# Tuning a minibinder against a TIR domain-containing protein

Target, from a TIR domain-containing protein: MKQVFVSFHYTAKDKSVNGFGNYVGEFNPDDYLNDLRNFILDLEEKITKVFEDQTKIPCAIKVMFWR

Starting binder: SFYFNERPVTPEDLKGIDEGKINRMISTLERIRDETDSEVIQIQLERAIDGLEILRDEGTGSLKQLKEVLRLQYESFKDDPGFDAEALEDVINQ

Backbone model:
């Protein structure tokens, strides 16, 4: 497992708010090497779950940057 | 894992947005994307371009925050020989 830094944009599903945030998490580097675009979609799903749990706001998350 | 920070977009973040300026930023980013051979860089530039298009077309997002995204790209990719770091810096400084 390796660490990833992510910058993301969020938009509430009811469109009441949008903004930006950062996330640090772990990832399996084999997933990245196998399918980079799917890796990004999986990051978006993971960040969505964490963000919704913390904020209680259903949102769409878009990864803007990772390293 | 954890969440560092988040910042809602406010009406002040949208003041002074100029569609022509955004279009010029997008055009330059598209050229940088098309000239690099790195899929990783191409995808990240596509994400920044998408963010600028959404800002232009829907009024969501923040030019300041999108420039911060571009600064992260600059620092991460500036030593890649196919990446036009000077052009990216010019976009950031618009």
């Amino acid at each position: 497992m390796k660490q990833v830094f992510v910058s993301f944009h969020y938009t509430a599903k009811d469109k009441s708010v949008n903004g930006f945030g950062n996330y640090v998490g772990e990832f399996n580097p084999d997933d990245y090497l196998n399918d980079l675009r799917n890796f990004i979609l999986d990051l978006e799903e993971k960040i969505t779950k964490v963000f919704e749990d913390q904020t209680k706001i259903p949102c769409a998350i878009k990864v803007m940057f990772w390293r | 894992s954890f969440y560092f920070n988040e910042r809602p977009v406010t009406p002040e973040d949208l003041k002074g947005i100029d569609e022509g300026k955004i279009n010029r930023m997008i055009s330059t980013l598209e050229r940088i994307r098309d000239e690099t051979d790195s899929e990783v860089i191409q995808i990240q530039l596509e994400r920044a371009i998408d963010g600028l298009e959404i800002l232009r077309d829907e009024g969501t997002g923040s030019l300041k925050q999108l420039k911060e995204v571009l600064r992260l790209q600059y620092e991460s990719f500036k030593d890649d020989p196919g990446f036009d770091a000077e052009a990216l810096e010019d976009v950031i400084n618009q």

All structures and outcomes here are computed predictions, plausible but untested by experiment.

## 1. I43→N/Q65→E

Q: With the starting binder as our reference, what does I43→N/Q65→E do?

A: Predicted binding is greatly reduced. I43, in the binder's second helix, lay against target L36, R37 and W66, and Q65, in the third, against target F20. The variant cannot be placed reliably, and either mutation could be responsible.

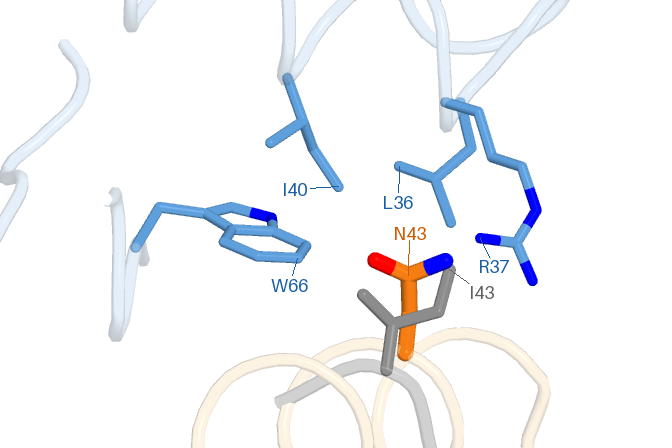
I43→N, old side chain gray and new orange, with target L36, R37, I40 and W66 in blue. Throughout, dashed lines are the polar contacts of just the one model drawn; the description keeps to bonds found in a majority of the models.

## 2. F4→L/Q44→M

Q: What about F4→L/Q44→M, in the first strand and second helix?

A: The pair is predicted to diminish binding sharply. F4 only grazed target N22, whereas L4 reaches target F8 and F51. M44 still meets target F65 and W66 but lacks glutamine's hydrogen bond to the W66 backbone. The strand also loses backbone bonds to target F20 and N22.

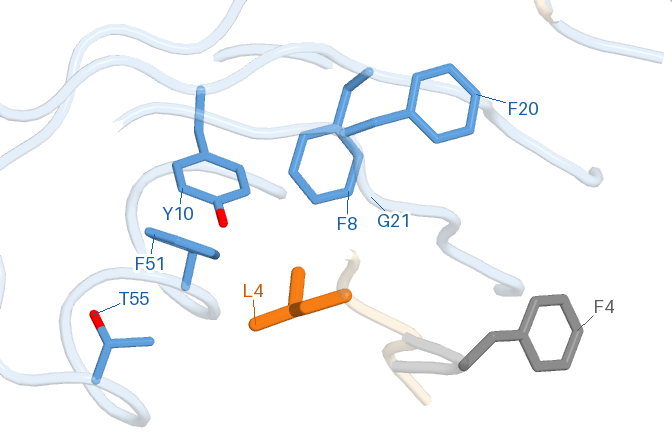
F4→L, old binder overlaid on the new pose, near target F8 and F51.

## 3. A48→I/L72→V

Q: How do the helices respond to A48→I/L72→V?

A: This variant is inferior by the score. Position 48 still just brushes target M64, and position 72 still touches target F65. The strand's bonds to target F20 and N22 vanish, which these local contacts do not explain.

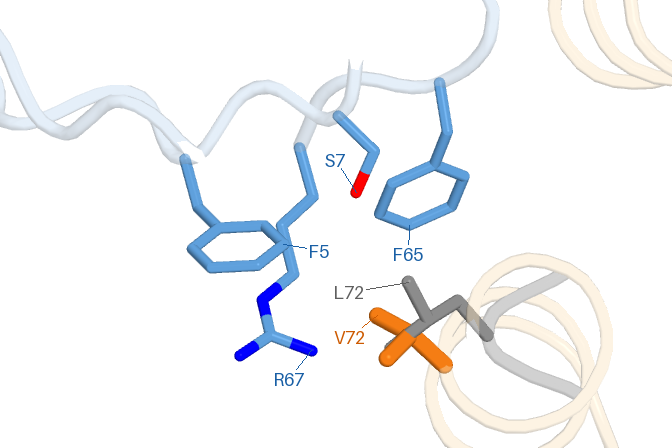
L72→V beside target F5, S7, F65 and R67.

## 4. S62→L

Q: What follows from the loop mutation S62→L?

A: Predicted binding falls steeply. Serine skimmed target F20, and leucine finds no lasting partner. Binder S1 now bonds to target V24 as the pairing with target F20 and N22 breaks, suggesting that the strand slips out of register.

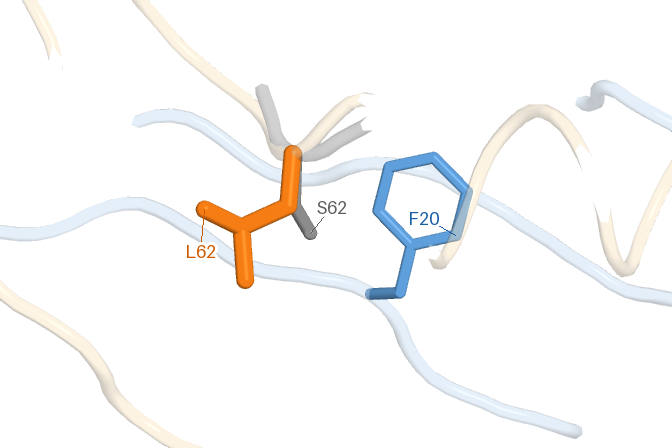
S62→L near target F20.

## 5. R7→Y/L72→A

Q: Where does R7→Y/L72→A stand against the reference?

A: It is far inferior by the score. The backbone of strand residue R7 bonded to target F20, while Y7 merely grazes target G19 and F20. A72 retains contact with target F65. The strand shifts again, though neither mutation can be singled out.

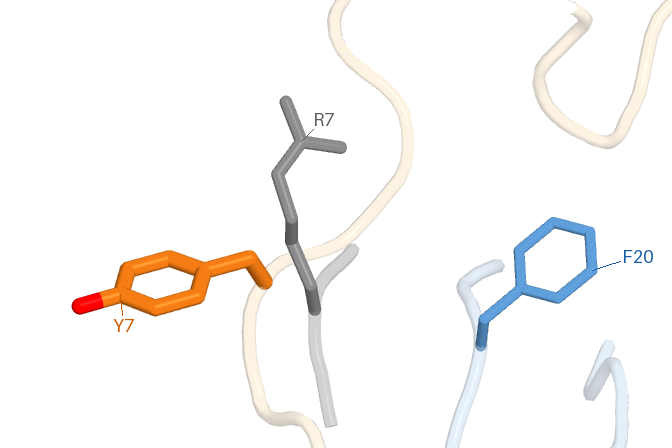
R7→Y beside target F20.

## 6. R47→N/V69→L

Q: What happens with the helix mutations R47→N/V69→L?

A: Predicted binding is essentially unchanged, and the reference stays. N47 gives up arginine's salt bridge to target E44 and bond to the target V63 backbone, but replaces a like-charge encounter with target K62 by a hydrogen bond. L69 touches target F20 as well as M64. Gains and losses may cancel.

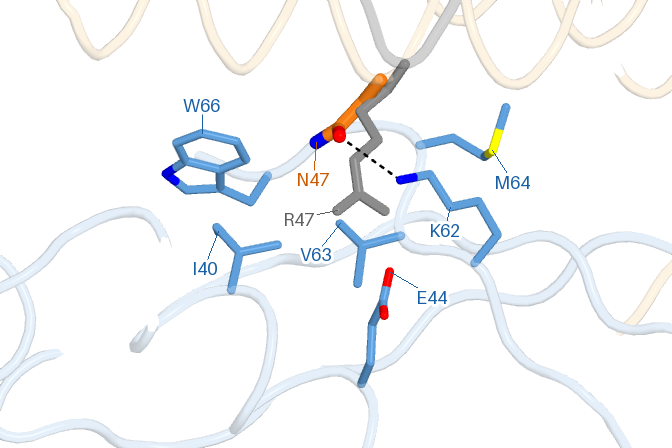
R47→N with target E44, K62, V63 and M64.

## 7. T60→L/S76→I

Q: How does T60→L/S76→I, replacing two hydroxyl side chains, fare?

A: It is predicted to diminish binding. Loop position 60 remains against target N18, and helix position 76 adds target R67 to its contact with F65. The strand's lost pairing with target F20 and N22 may outweigh that addition.

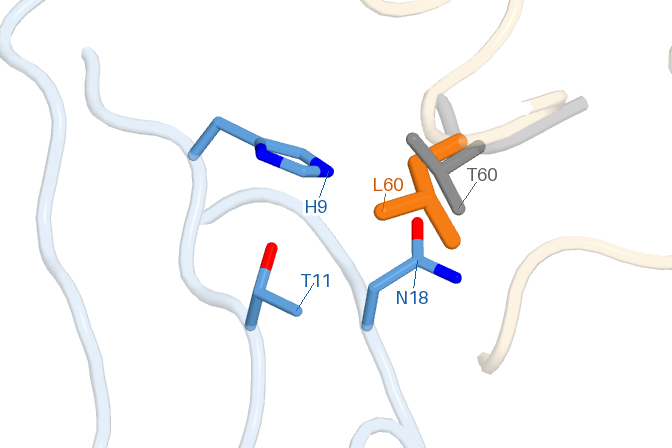
T60→L near target H9, T11 and N18.

## 8. F4→L/Q73→M

Q: What does F4→L/Q73→M do?

A: Predicted binding is improved, making this the new reference. Where F4 hardly met the target, L4 nestles among target F8, Y23, V50, F51 and Q54, a largely hydrophobic pocket suited to leucine. M73, like glutamine, rests against target F65. Credit cannot be divided, but the contrast with variant 2 suggests that leucine helps when the strand keeps its pairing.

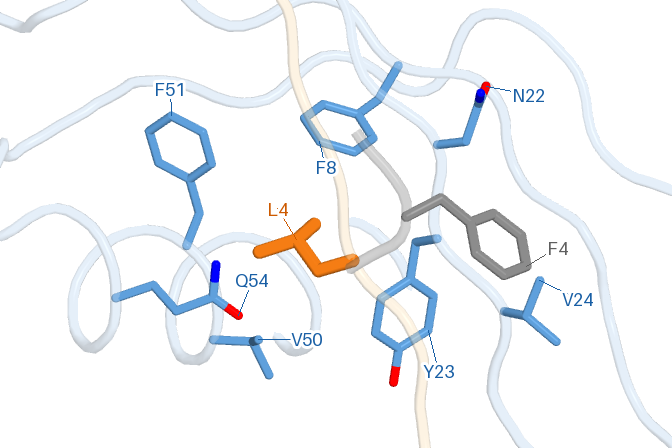
F4→L among target F8, Y23, V50, F51 and Q54.

## 9. Q65→S

Q: What if Q65→S shortens a side chain in the third helix?

A: Predicted binding is much reduced. Serine still touches target F20, so the local contact explains little. Farther away, binder Y3 loses target V24 and binder L4 loses target Y23.

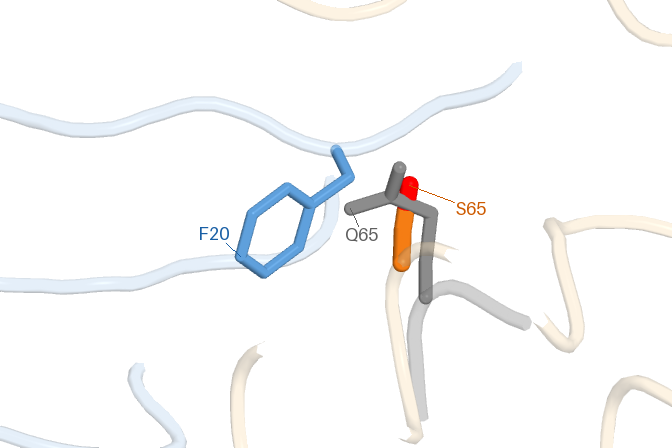
Q65→S beside target F20.

## 10. Q65→D

Q: And an acid there, Q65→D?

A: By the score, it is far inferior to the reference. Contact with target F20 persists, but the same strand contacts disappear. Glutamine's longer, neutral side chain may help seat the binder over this aromatic residue.

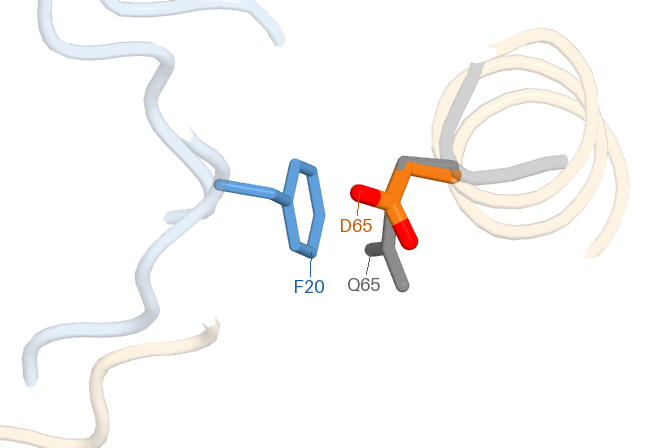
Q65→D beside target F20.

## 11. L4→T

Q: How does the strand take L4→T?

A: The mutation is predicted to diminish binding greatly. T4 touches only target G21, and binder F2 takes over contact with target F8 and F51. Threonine is probably too small and polar to hold leucine's pocket.

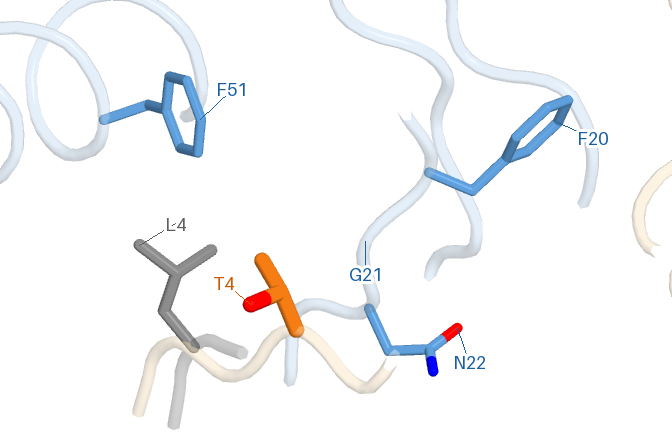
L4→T, old binder overlaid on the new pose, near target G21 and F51.

## 12. L4→E/L66→Y

Q: What comes of L4→E/L66→Y?

A: Predicted binding drops heavily. Y66 keeps leucine's contact with target F20 and adds M64, but E4 has no stable partner, and strand bonds to target N22 and V24 break. The cost of burying a charge in the hydrophobic pocket is a likely cause, though Y66 may contribute.

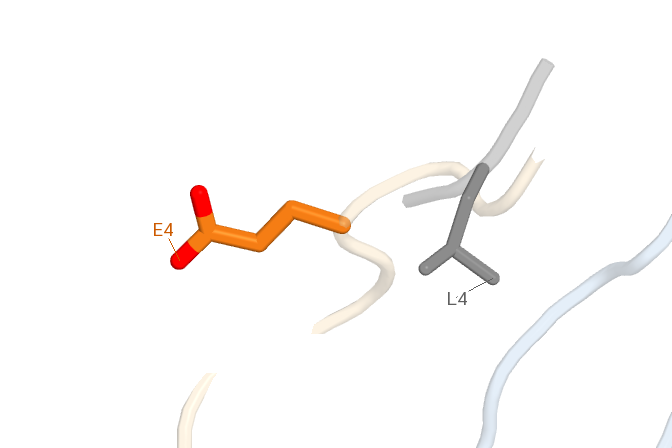
L4→E, old binder overlaid on the new pose, with no target residue close enough to draw.

## 13. Q44→I

Q: What is the effect of Q44→I?

A: Predicted binding is strongly reduced. Isoleucine still lies against target F65 and W66, but its side chain cannot bond to the W66 backbone, and the strand shifts. This echoes methionine in variant 2: a bulky nonpolar group seems poorly suited here.

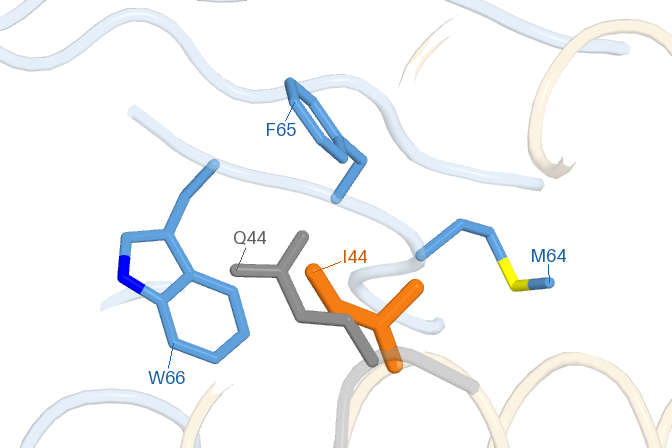
Q44→I with target M64, F65 and W66.

## 14. F2→E/Q44→A

Q: How does F2→E/Q44→A compare?

A: It is about level by the score and is not kept. F2 lay against target Y23 and V50. E2 leaves V50 but hydrogen-bonds to Y23 and forms a salt bridge with target K46. A44 keeps target F65 and loses W66. Either glutamate offsets that loss, or small alanine is tolerated better than bulkier replacements.

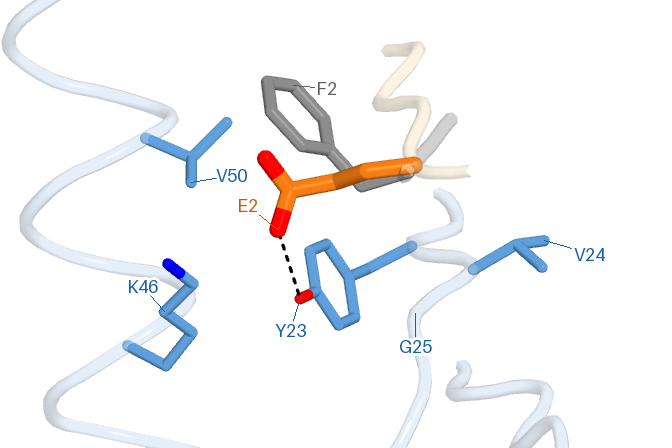
F2→E near target Y23, K46 and V50.

## 15. F2→H

Q: What does F2→H do on its own?

A: It is predicted to boost binding and becomes the reference. Histidine preserves the contacts with target Y23 and V50, while binder L4 gains a backbone hydrogen bond to target Q54. A more polar ring may suit the pocket's rim.

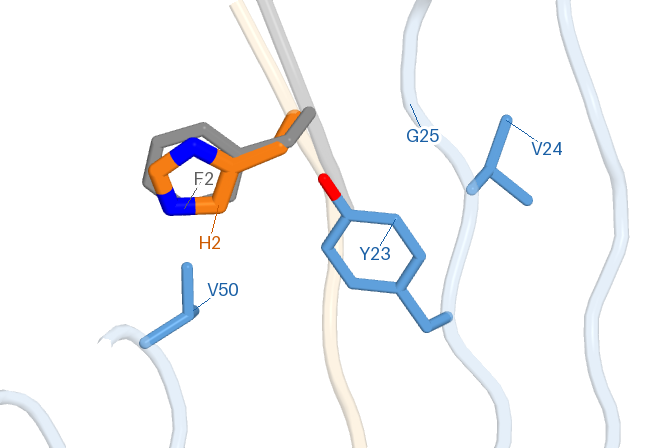
F2→H beside target Y23 and V50.

## 16. V40→D/T60→I

Q: Where does V40→D/T60→I lead?

A: The variant is superior by the score, and both mutations are kept. In the second helix, V40 leaned on target W66, whereas D40 only skims target L36 and W66. I60 meets target N18 as threonine did. These contacts do not explain the gain.

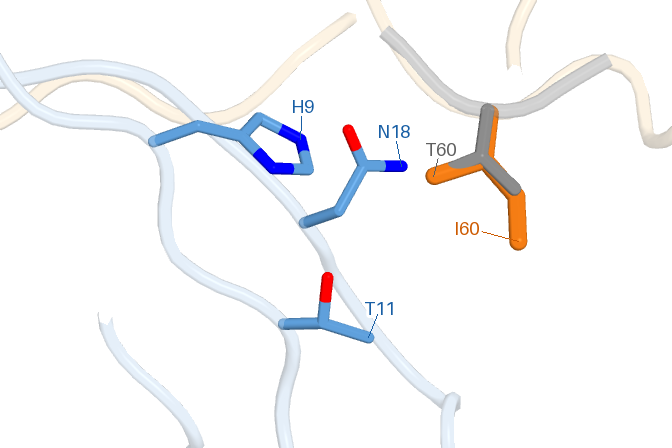
T60→I near target H9, T11 and N18.

## What the predictions favor

The best design carries F2→H/F4→L/V40→D/T60→I/Q73→M, with a confidently modelled interface and predicted binding far above the start.

Final binder: SHYLNERPVTPEDLKGIDEGKINRMISTLERIRDETDSEDIQIQLERAIDGLEILRDEGIGSLKQLKEVLRLMYESFKDDPGFDAEALEDVINQ

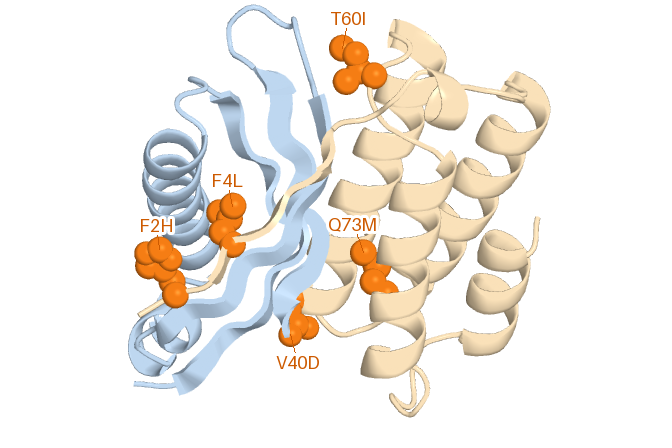
The final complex, target pale blue and binder pale orange, with mutated side chains as orange spheres.

The predictions favor a binder whose Y3, N5, R7 and V9 pair backbone to backbone with target V24, N22, F20 and N18. Most setbacks disturb this pairing, even from a distance. Binder position 4 is best served by leucine in the pocket around target F8 and F51, with polar or charged replacements disfavored. At position 2, histidine is preferred to phenylalanine.

Along the helices, the favored design keeps hydrophobic I43 against target L36 and W66, Q44 bonded to the target W66 backbone, Q65 over target F20, and L72 and M73 against target F65. Binder position 47 appears more tolerant. The predictions argue against bulky nonpolar residues at 44 and short or acidic ones at 65. Shrinking L72 also looks unfavorable, although that evidence comes only from paired mutations.